# A minibinder for an Enterococcus phage integrase domain

Let's begin with a tryptophan. It is the only one in our target, the N-terminal SAM-like domain-containing protein of a phage integrase from Enterococcus, and it sits in a loop leading into the final helix. Against this site we have a 92-residue minibinder built from strands and helices. Every structure and binding effect we discuss is computed, and none is measured.

Here is the target: MYKIDIFTALKELELSEKSRGLTKGTIKRNQDFVGRFLKYINSNFDINYVDEIRPNHIKAFLVSIFDRGNKPSYVNIYRKSIKAYFTYIECEEYIEYFKNPMLRVPKMKEGEVLVFPWSDEDILDRLQLTRQKN

And here is the starting binder: SPKILAISIEIFKRPPSASVVIDAEAPYVSSAEEGLDVVIKILEITLKELSKELGKTRDELIELLKGAKINTLAIKKGDKIKWTIAFKLDLN

Structure prediction before any mutation:
């Protein structure tokens, strides 16, 4: 298995997309969106190589984009860019097909999002109260 | 009554941390109190699994949760809600 740095792989994706004739707009979006994802996992999980990326790193990032007030359709654009990144990585054989984390990262449903008024503090308070019961 | 579909726990050494993502579904509820009840039930099951994985007591885990953001997502699907809950614990 050939190890590749997460940011080096993003640069390779850019060159590959240019050689395939994708539009400048599409290439820019993929660079921006995947770049933000890679910074997120590097900062939060100290991930440096593509084979370290697990499905729940991707899910956690996508949920964080949603929590900023973005619609599921916008979140799914991030997912699409991340999928392009891992499709490239798989095609270059930096990972095996069955280790592609995107296999276990479904699209966020574009149905009705329910918003509830509780805070993290409300959740924590309730957890502490329930420990007092059998 | 929530059905846990998956609990994903990834433990990392640098920095020491645990990334947790839970997928669940439950019958549709419209009130905030009922929604919170469902989230708590999901978290109670998750804390039991985390206690086994991390060798920490429930109280220690709740203390770690105070330093974390608990991300929740609720999507209505017919007569059910698909819940996604995610957080990261800083483990020293």

That tryptophan is the target's W118. The binder's first two helices lie against it and the nearby I123, L124 and L127. The binder's third strand pairs with the target's backbone at E112 and L114, while its first two strands cover a patch around the target's F45, N56 and H57.

Each candidate is compared with the best design so far, which we call the parent sequence. All changes are in the binder.

## T72R

We start in the third strand, where T72 only grazes the target's D67 and W118. What T72R is predicted to do to binding is improve it.

The arginine lies against the target's W118 and I123, hydrogen bonds to the W118 backbone and forms a salt bridge with D120. It probably suits this spot because its long stem covers nonpolar surface while its charged tip finds polar partners. We carry it forward.

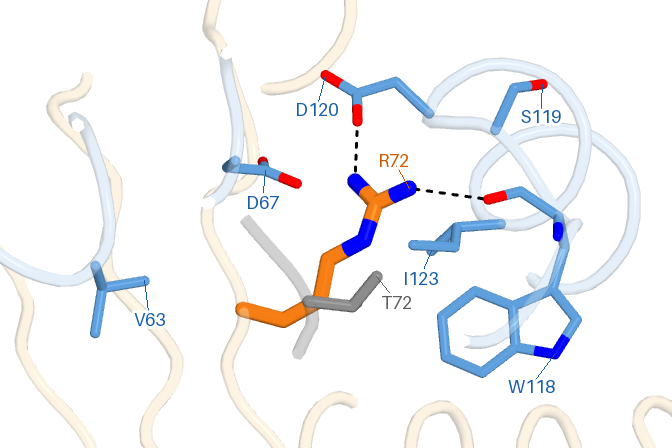
T72R beside the target's W118, D120 and I123, with the old side chain in gray, the new one in orange and target residues in blue. Dashes in these pictures mark polar contacts in a single prediction; a bond that most other predictions lack is treated as absent in the text.

## A74Q

Two residues along, A74 pairs its backbone with the target's L114 and rests against F116. The A74Q variant shows reduced predicted binding.

The model cannot place this candidate reliably, so we have no new contacts to read. Perhaps glutamine is too long and polar for the space beside the paired strands. Alanine stays.

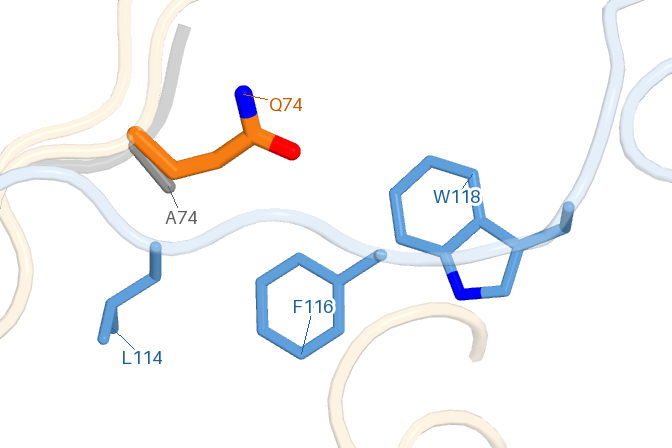
A74Q laid onto the earlier design's pose, near the target's L114, F116 and W118.

## G67K

G67, in the binder's second helix, has no consistent contact with the target. Grafting G67K onto the parent sequence improves its modelled grip.

The lysine makes no lasting contact either, so its contacts don't explain the gain. Lysine favors a helix more than glycine does, and may steady the binder's fold. We keep it.

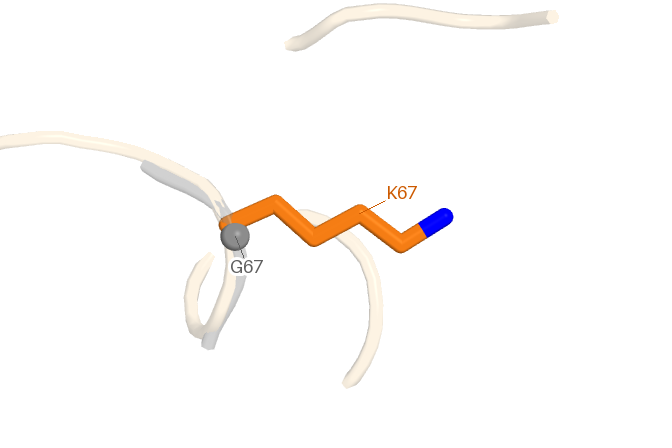
G67K, with no target residue close enough to be drawn.

## V21W

Now to the second strand, where V21 sits against the target's F45, N56 and A60. From what the model says, V21W likely diminishes binding.

Tryptophan keeps the target's N56 and A60 and reaches K59, but gives up F45. The large ring seems a poorer match for this spot than compact valine, which we retain.

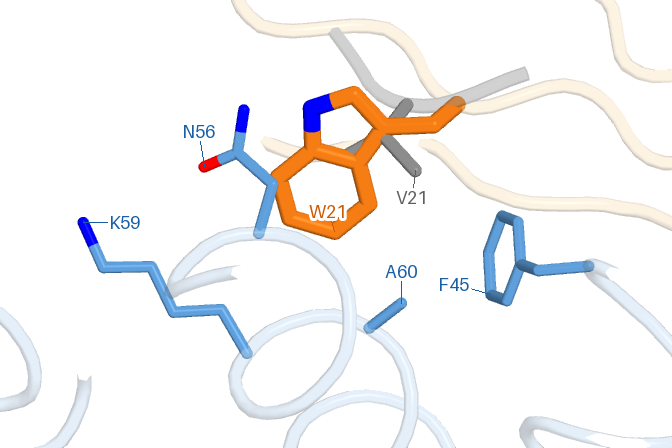
V21W among the target's F45, N56, K59 and A60.

## V21T/V29I

This candidate changes the same valine along with V29, a loop residue that brushes the target's L114 and F116. The predicted effect of V21T/V29I is to reduce binding sharply.

I29 rests on the target's F116, but T21 has no stable partner, and the binder's Y28, L47 and I62 lose hydrophobic contacts. A hydroxyl at position 21 may suit the patch badly, though we cannot separate the two changes. Neither is kept.

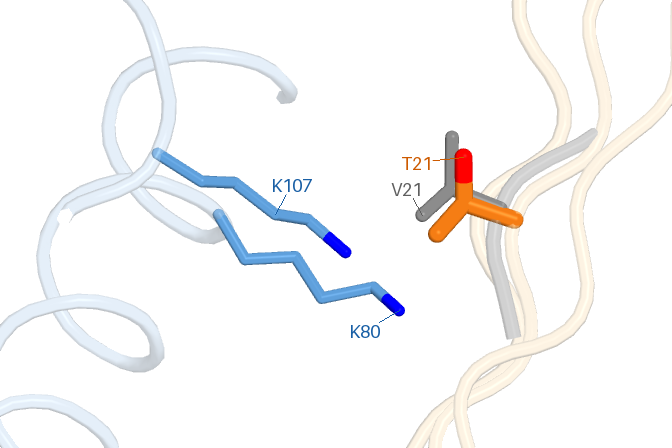
V21T, with the old binder laid onto the new pose and the target's K80 and K107 drawn.

## V21F

Next, phenylalanine replaces the valine that touches the target's F45, N56 and A60. The V21F variant shows weaker computed binding.

The ring meets the target's F45 but loses N56 and A60. Like tryptophan, it covers only part of valine's footprint, which suggests that shape matters more here than hydrophobic bulk. The parent sequence stands.

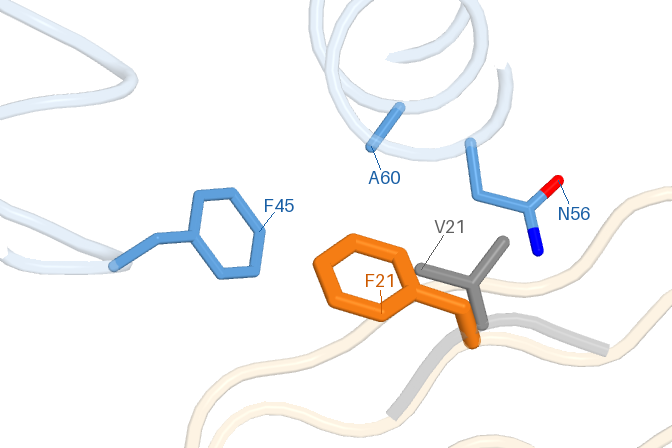
V21F beside the target's F45, N56 and A60.

## F12Y

In the first strand, F12 lies against the target's F45 and H57. Putting F12Y into the parent sequence greatly loosens its predicted grip.

Tyrosine keeps both contacts and even adds a hydrogen bond to H57. Around it, however, the binder's R14, S19 and V21 lose contacts with the target's D46, N44 and F45, respectively. Accommodating the hydroxyl may shift this edge of the sheet. We keep phenylalanine.

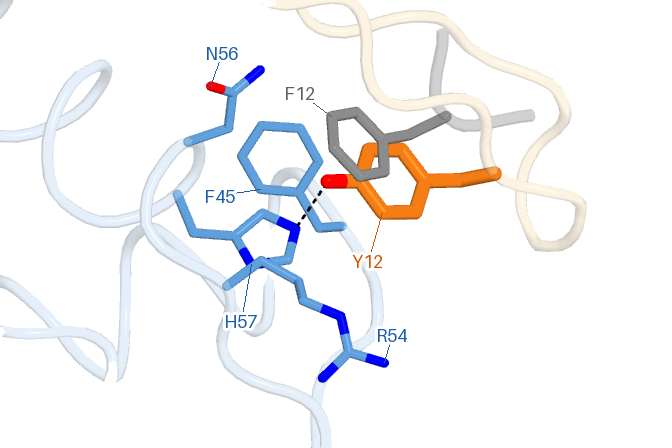
F12Y near the target's F45, R54, N56 and H57.

## K88E

K88, in the fourth strand, hydrogen bonds to the backbone of the target's S43 and leans on N44. According to the model, K88E likely diminishes binding a great deal.

Glutamate hardly reaches N44, and the hydrogen bond is gone. That makes chemical sense, since lysine can donate to a backbone carbonyl and a carboxylate cannot. The reversed charge may also be unwelcome near the end of a target helix. Lysine stays.

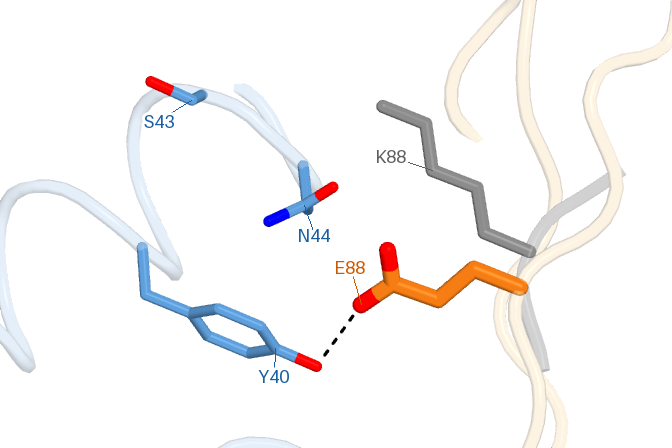
K88E beside the target's Y40, S43 and N44.

## L47P

Over in the first helix, L47 rests against the target's L127. What L47P does to predicted binding is reduce it severely.

No trustworthy pose emerges. Proline lacks the backbone hydrogen a helix needs, so it probably distorts the helix as well as removing a leucine contact. We set it aside.

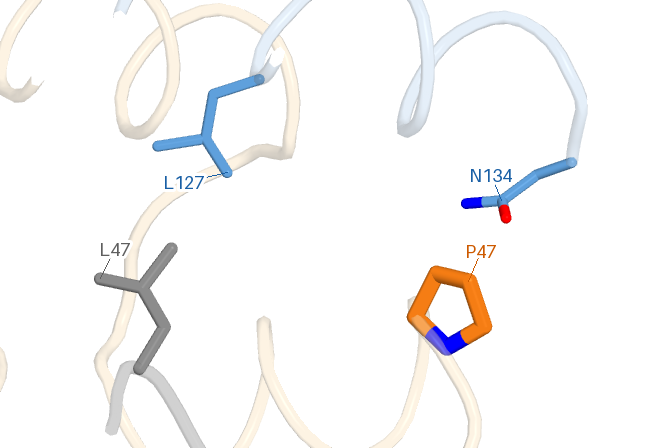
L47P laid onto the earlier design's pose, near the target's L127 and N134.

## F12L

We return to F12 and its partners, the target's F45 and H57. The F12L variant shows reduced binding in the model.

Leucine holds on to F45 and touches the target's D46, but loses H57. Taken with tyrosine, this suggests a need for a flat ring without a polar tip. F12 remains.

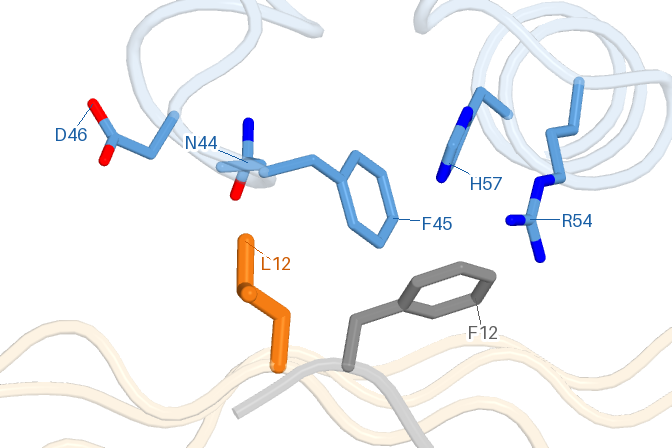
F12L near the target's F45, D46 and H57.

## V21S

Here serine takes the place of V21, between the target's F45, N56 and A60. Grafting V21S onto the parent sequence loosens its computed grip.

Serine touches the target's F45 and hydrogen bonds to the N56 backbone, but no longer reaches A60. The new bond apparently cannot make up for valine's nonpolar fit, so valine stays.

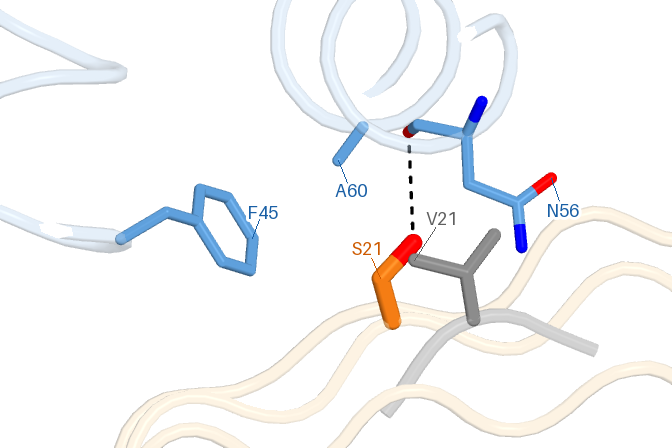
V21S beside the target's F45, N56 and A60.

## R14M

R14, in the first strand, lies against the target's D46. From what the model says, R14M likely weakens binding.

Methionine still touches D46. Losing a positive charge beside an aspartate might matter, but this parent shows no salt bridge there, so the contacts offer no clear explanation. We keep arginine.

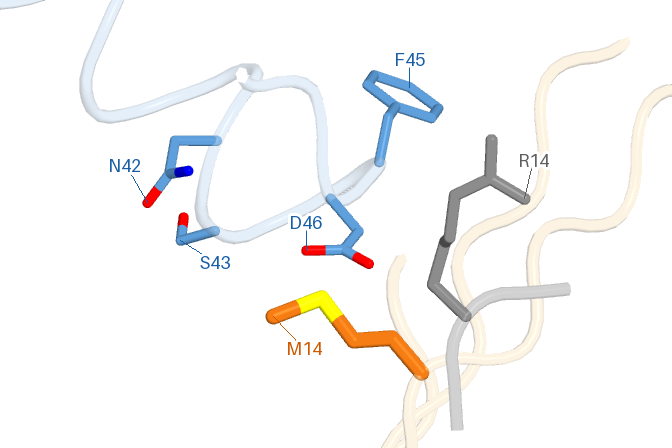
R14M near the target's N42, S43, F45 and D46.

## I75M

Back in the third strand, I75 contacts the target's E112 and V113. The predicted effect of I75M on binding is to improve it.

Methionine keeps both partners and also reaches the target's M108. Its longer, unbranched chain can probably follow this loop farther than isoleucine can. It joins the parent sequence.

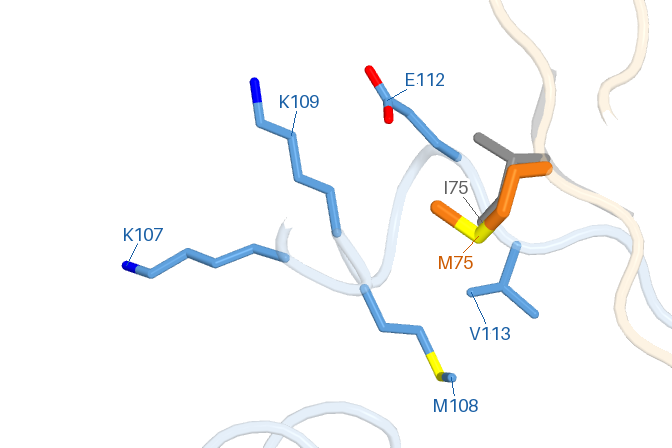
I75M beside the target's M108, E112 and V113.

## R14M alongside M75

In this new parent, R14 lies against the target's D46, forms a salt bridge with it and hydrogen bonds to the S43 backbone. The R14M variant now shows essentially unchanged predicted binding.

Methionine loses the polar bonds but lies across the target's N44, F45 and D46, which may compensate. The cost of this change evidently depends on context. With nothing gained, arginine stays.

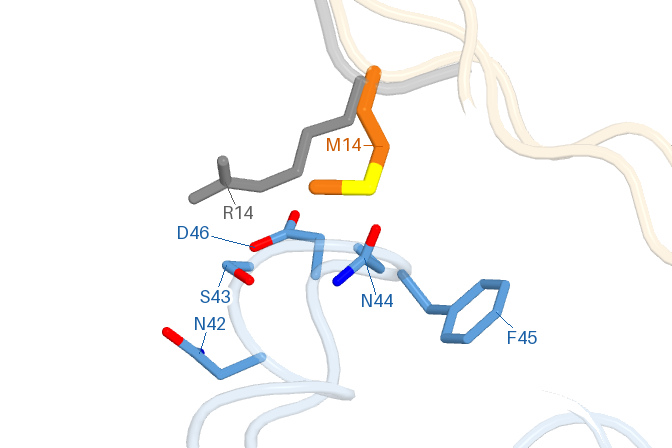
R14M in the M75 background, near the target's S43, N44, F45 and D46.

## E10D/E44L

E10, in the first strand, forms a salt bridge with the target's R54, while E44, in the first helix, rests on the target's L127. Grafting E10D/E44L onto the parent sequence loosens its modelled grip considerably.

L44 still meets L127. D10 touches the target's F45 but loses the bridge, and the binder's R14 lets go of the target's D46. Aspartate may be too short to reach R54, although neither change is tested alone. Both glutamates stay.

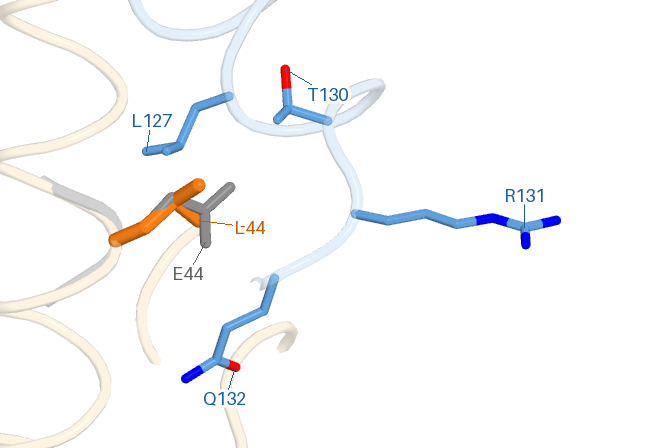
E44L near the target's L127, T130, R131 and Q132.

## S8D/D23E

S8, in the first strand, skims the target's N56, and D23, in the second, forms a salt bridge with the target's K59. By the model's account, S8D/D23E likely enhances binding.

D8 remains at the fringe of N56. E23 keeps the bridge and now also lies along K59. The extra length may help, as may added negative charge near a basic patch, but we cannot credit either change individually. Both go forward.

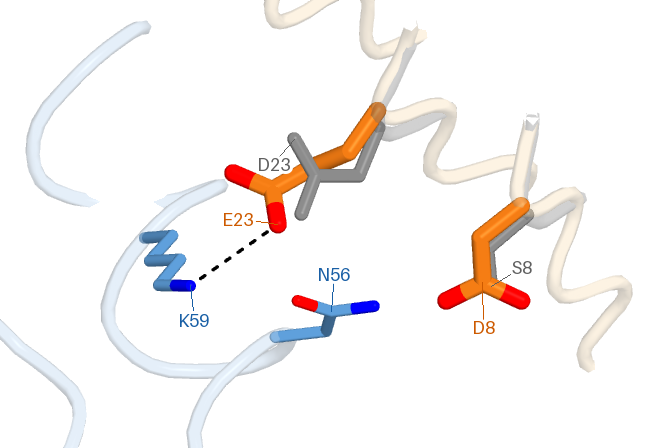
D23E and S8D beside the target's N56 and K59.

## R72I

R72 covers the target's W118 and I123, hydrogen bonds to the W118 backbone and pairs with D120. What R72I is predicted to do to binding is reduce it sharply.

Isoleucine retains only the side-chain contact with W118. With threonine, that makes two short, branched residues that fare worse than arginine, suggesting that reach and a charged tip matter here. We keep R72.

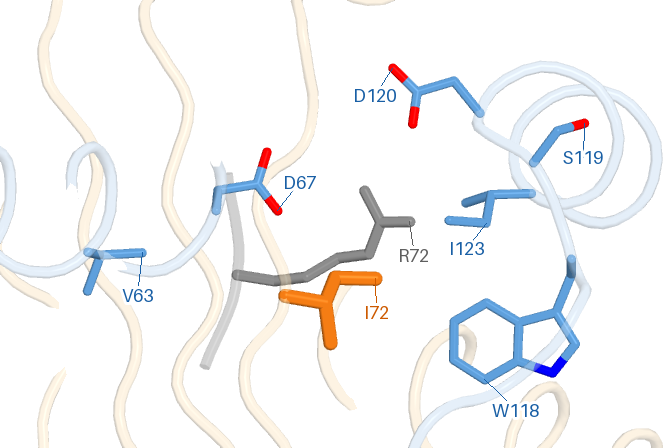
R72I beside the target's W118, D120 and I123.

## The resulting design

Our best design carries S8D/D23E/G67K/T72R/I75M. It is predicted to bind far better than the start, and its modelled interface is confident.

Its sequence is: SPKILAIDIEIFKRPPSASVVIEAEAPYVSSAEEGLDVVIKILEITLKELSKELGKTRDELIELLKKAKINRLAMKKGDKIKWTIAFKLDLN

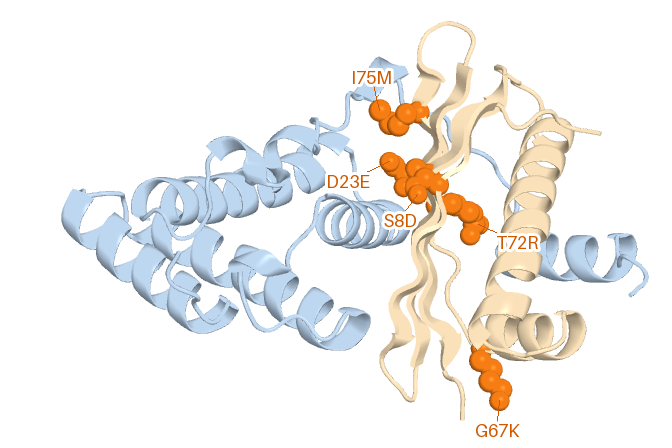
The whole final complex, with the target in pale blue, the binder in pale orange and side chains that differ from the start as orange spheres.

## What this target wants

Around the target's W118, the predictions favor a long, positively charged residue at binder position 72, able to reach D120. In the same strand they favor alanine over glutamine at 74 and a flexible methionine at 75, reaching the target's M108.

At the target's F45 patch, they favor a close nonpolar fit, with phenylalanine at binder position 12 and valine at 21. Around it, they prefer lysine over glutamate at 88. Glutamates at 10 and 23 meet the target's R54 and K59, though the evidence comes from paired changes, and arginine at 14 matters only in some contexts.

Along the target's final helix, the models place the binder's L36, I40, L43 and L47 against a hydrophobic face that includes I123 and L127, although only L47 is varied here. Away from the interface, they favor lysine over glycine at binder position 67.

Finally, the predictions argue against proline at 47, short branched residues at 72, and bulky rings or small polar residues at 21. They also warn against trading a good fit for an extra hydrogen bond, since both F12Y and V21S gain one and are still expected to bind less well.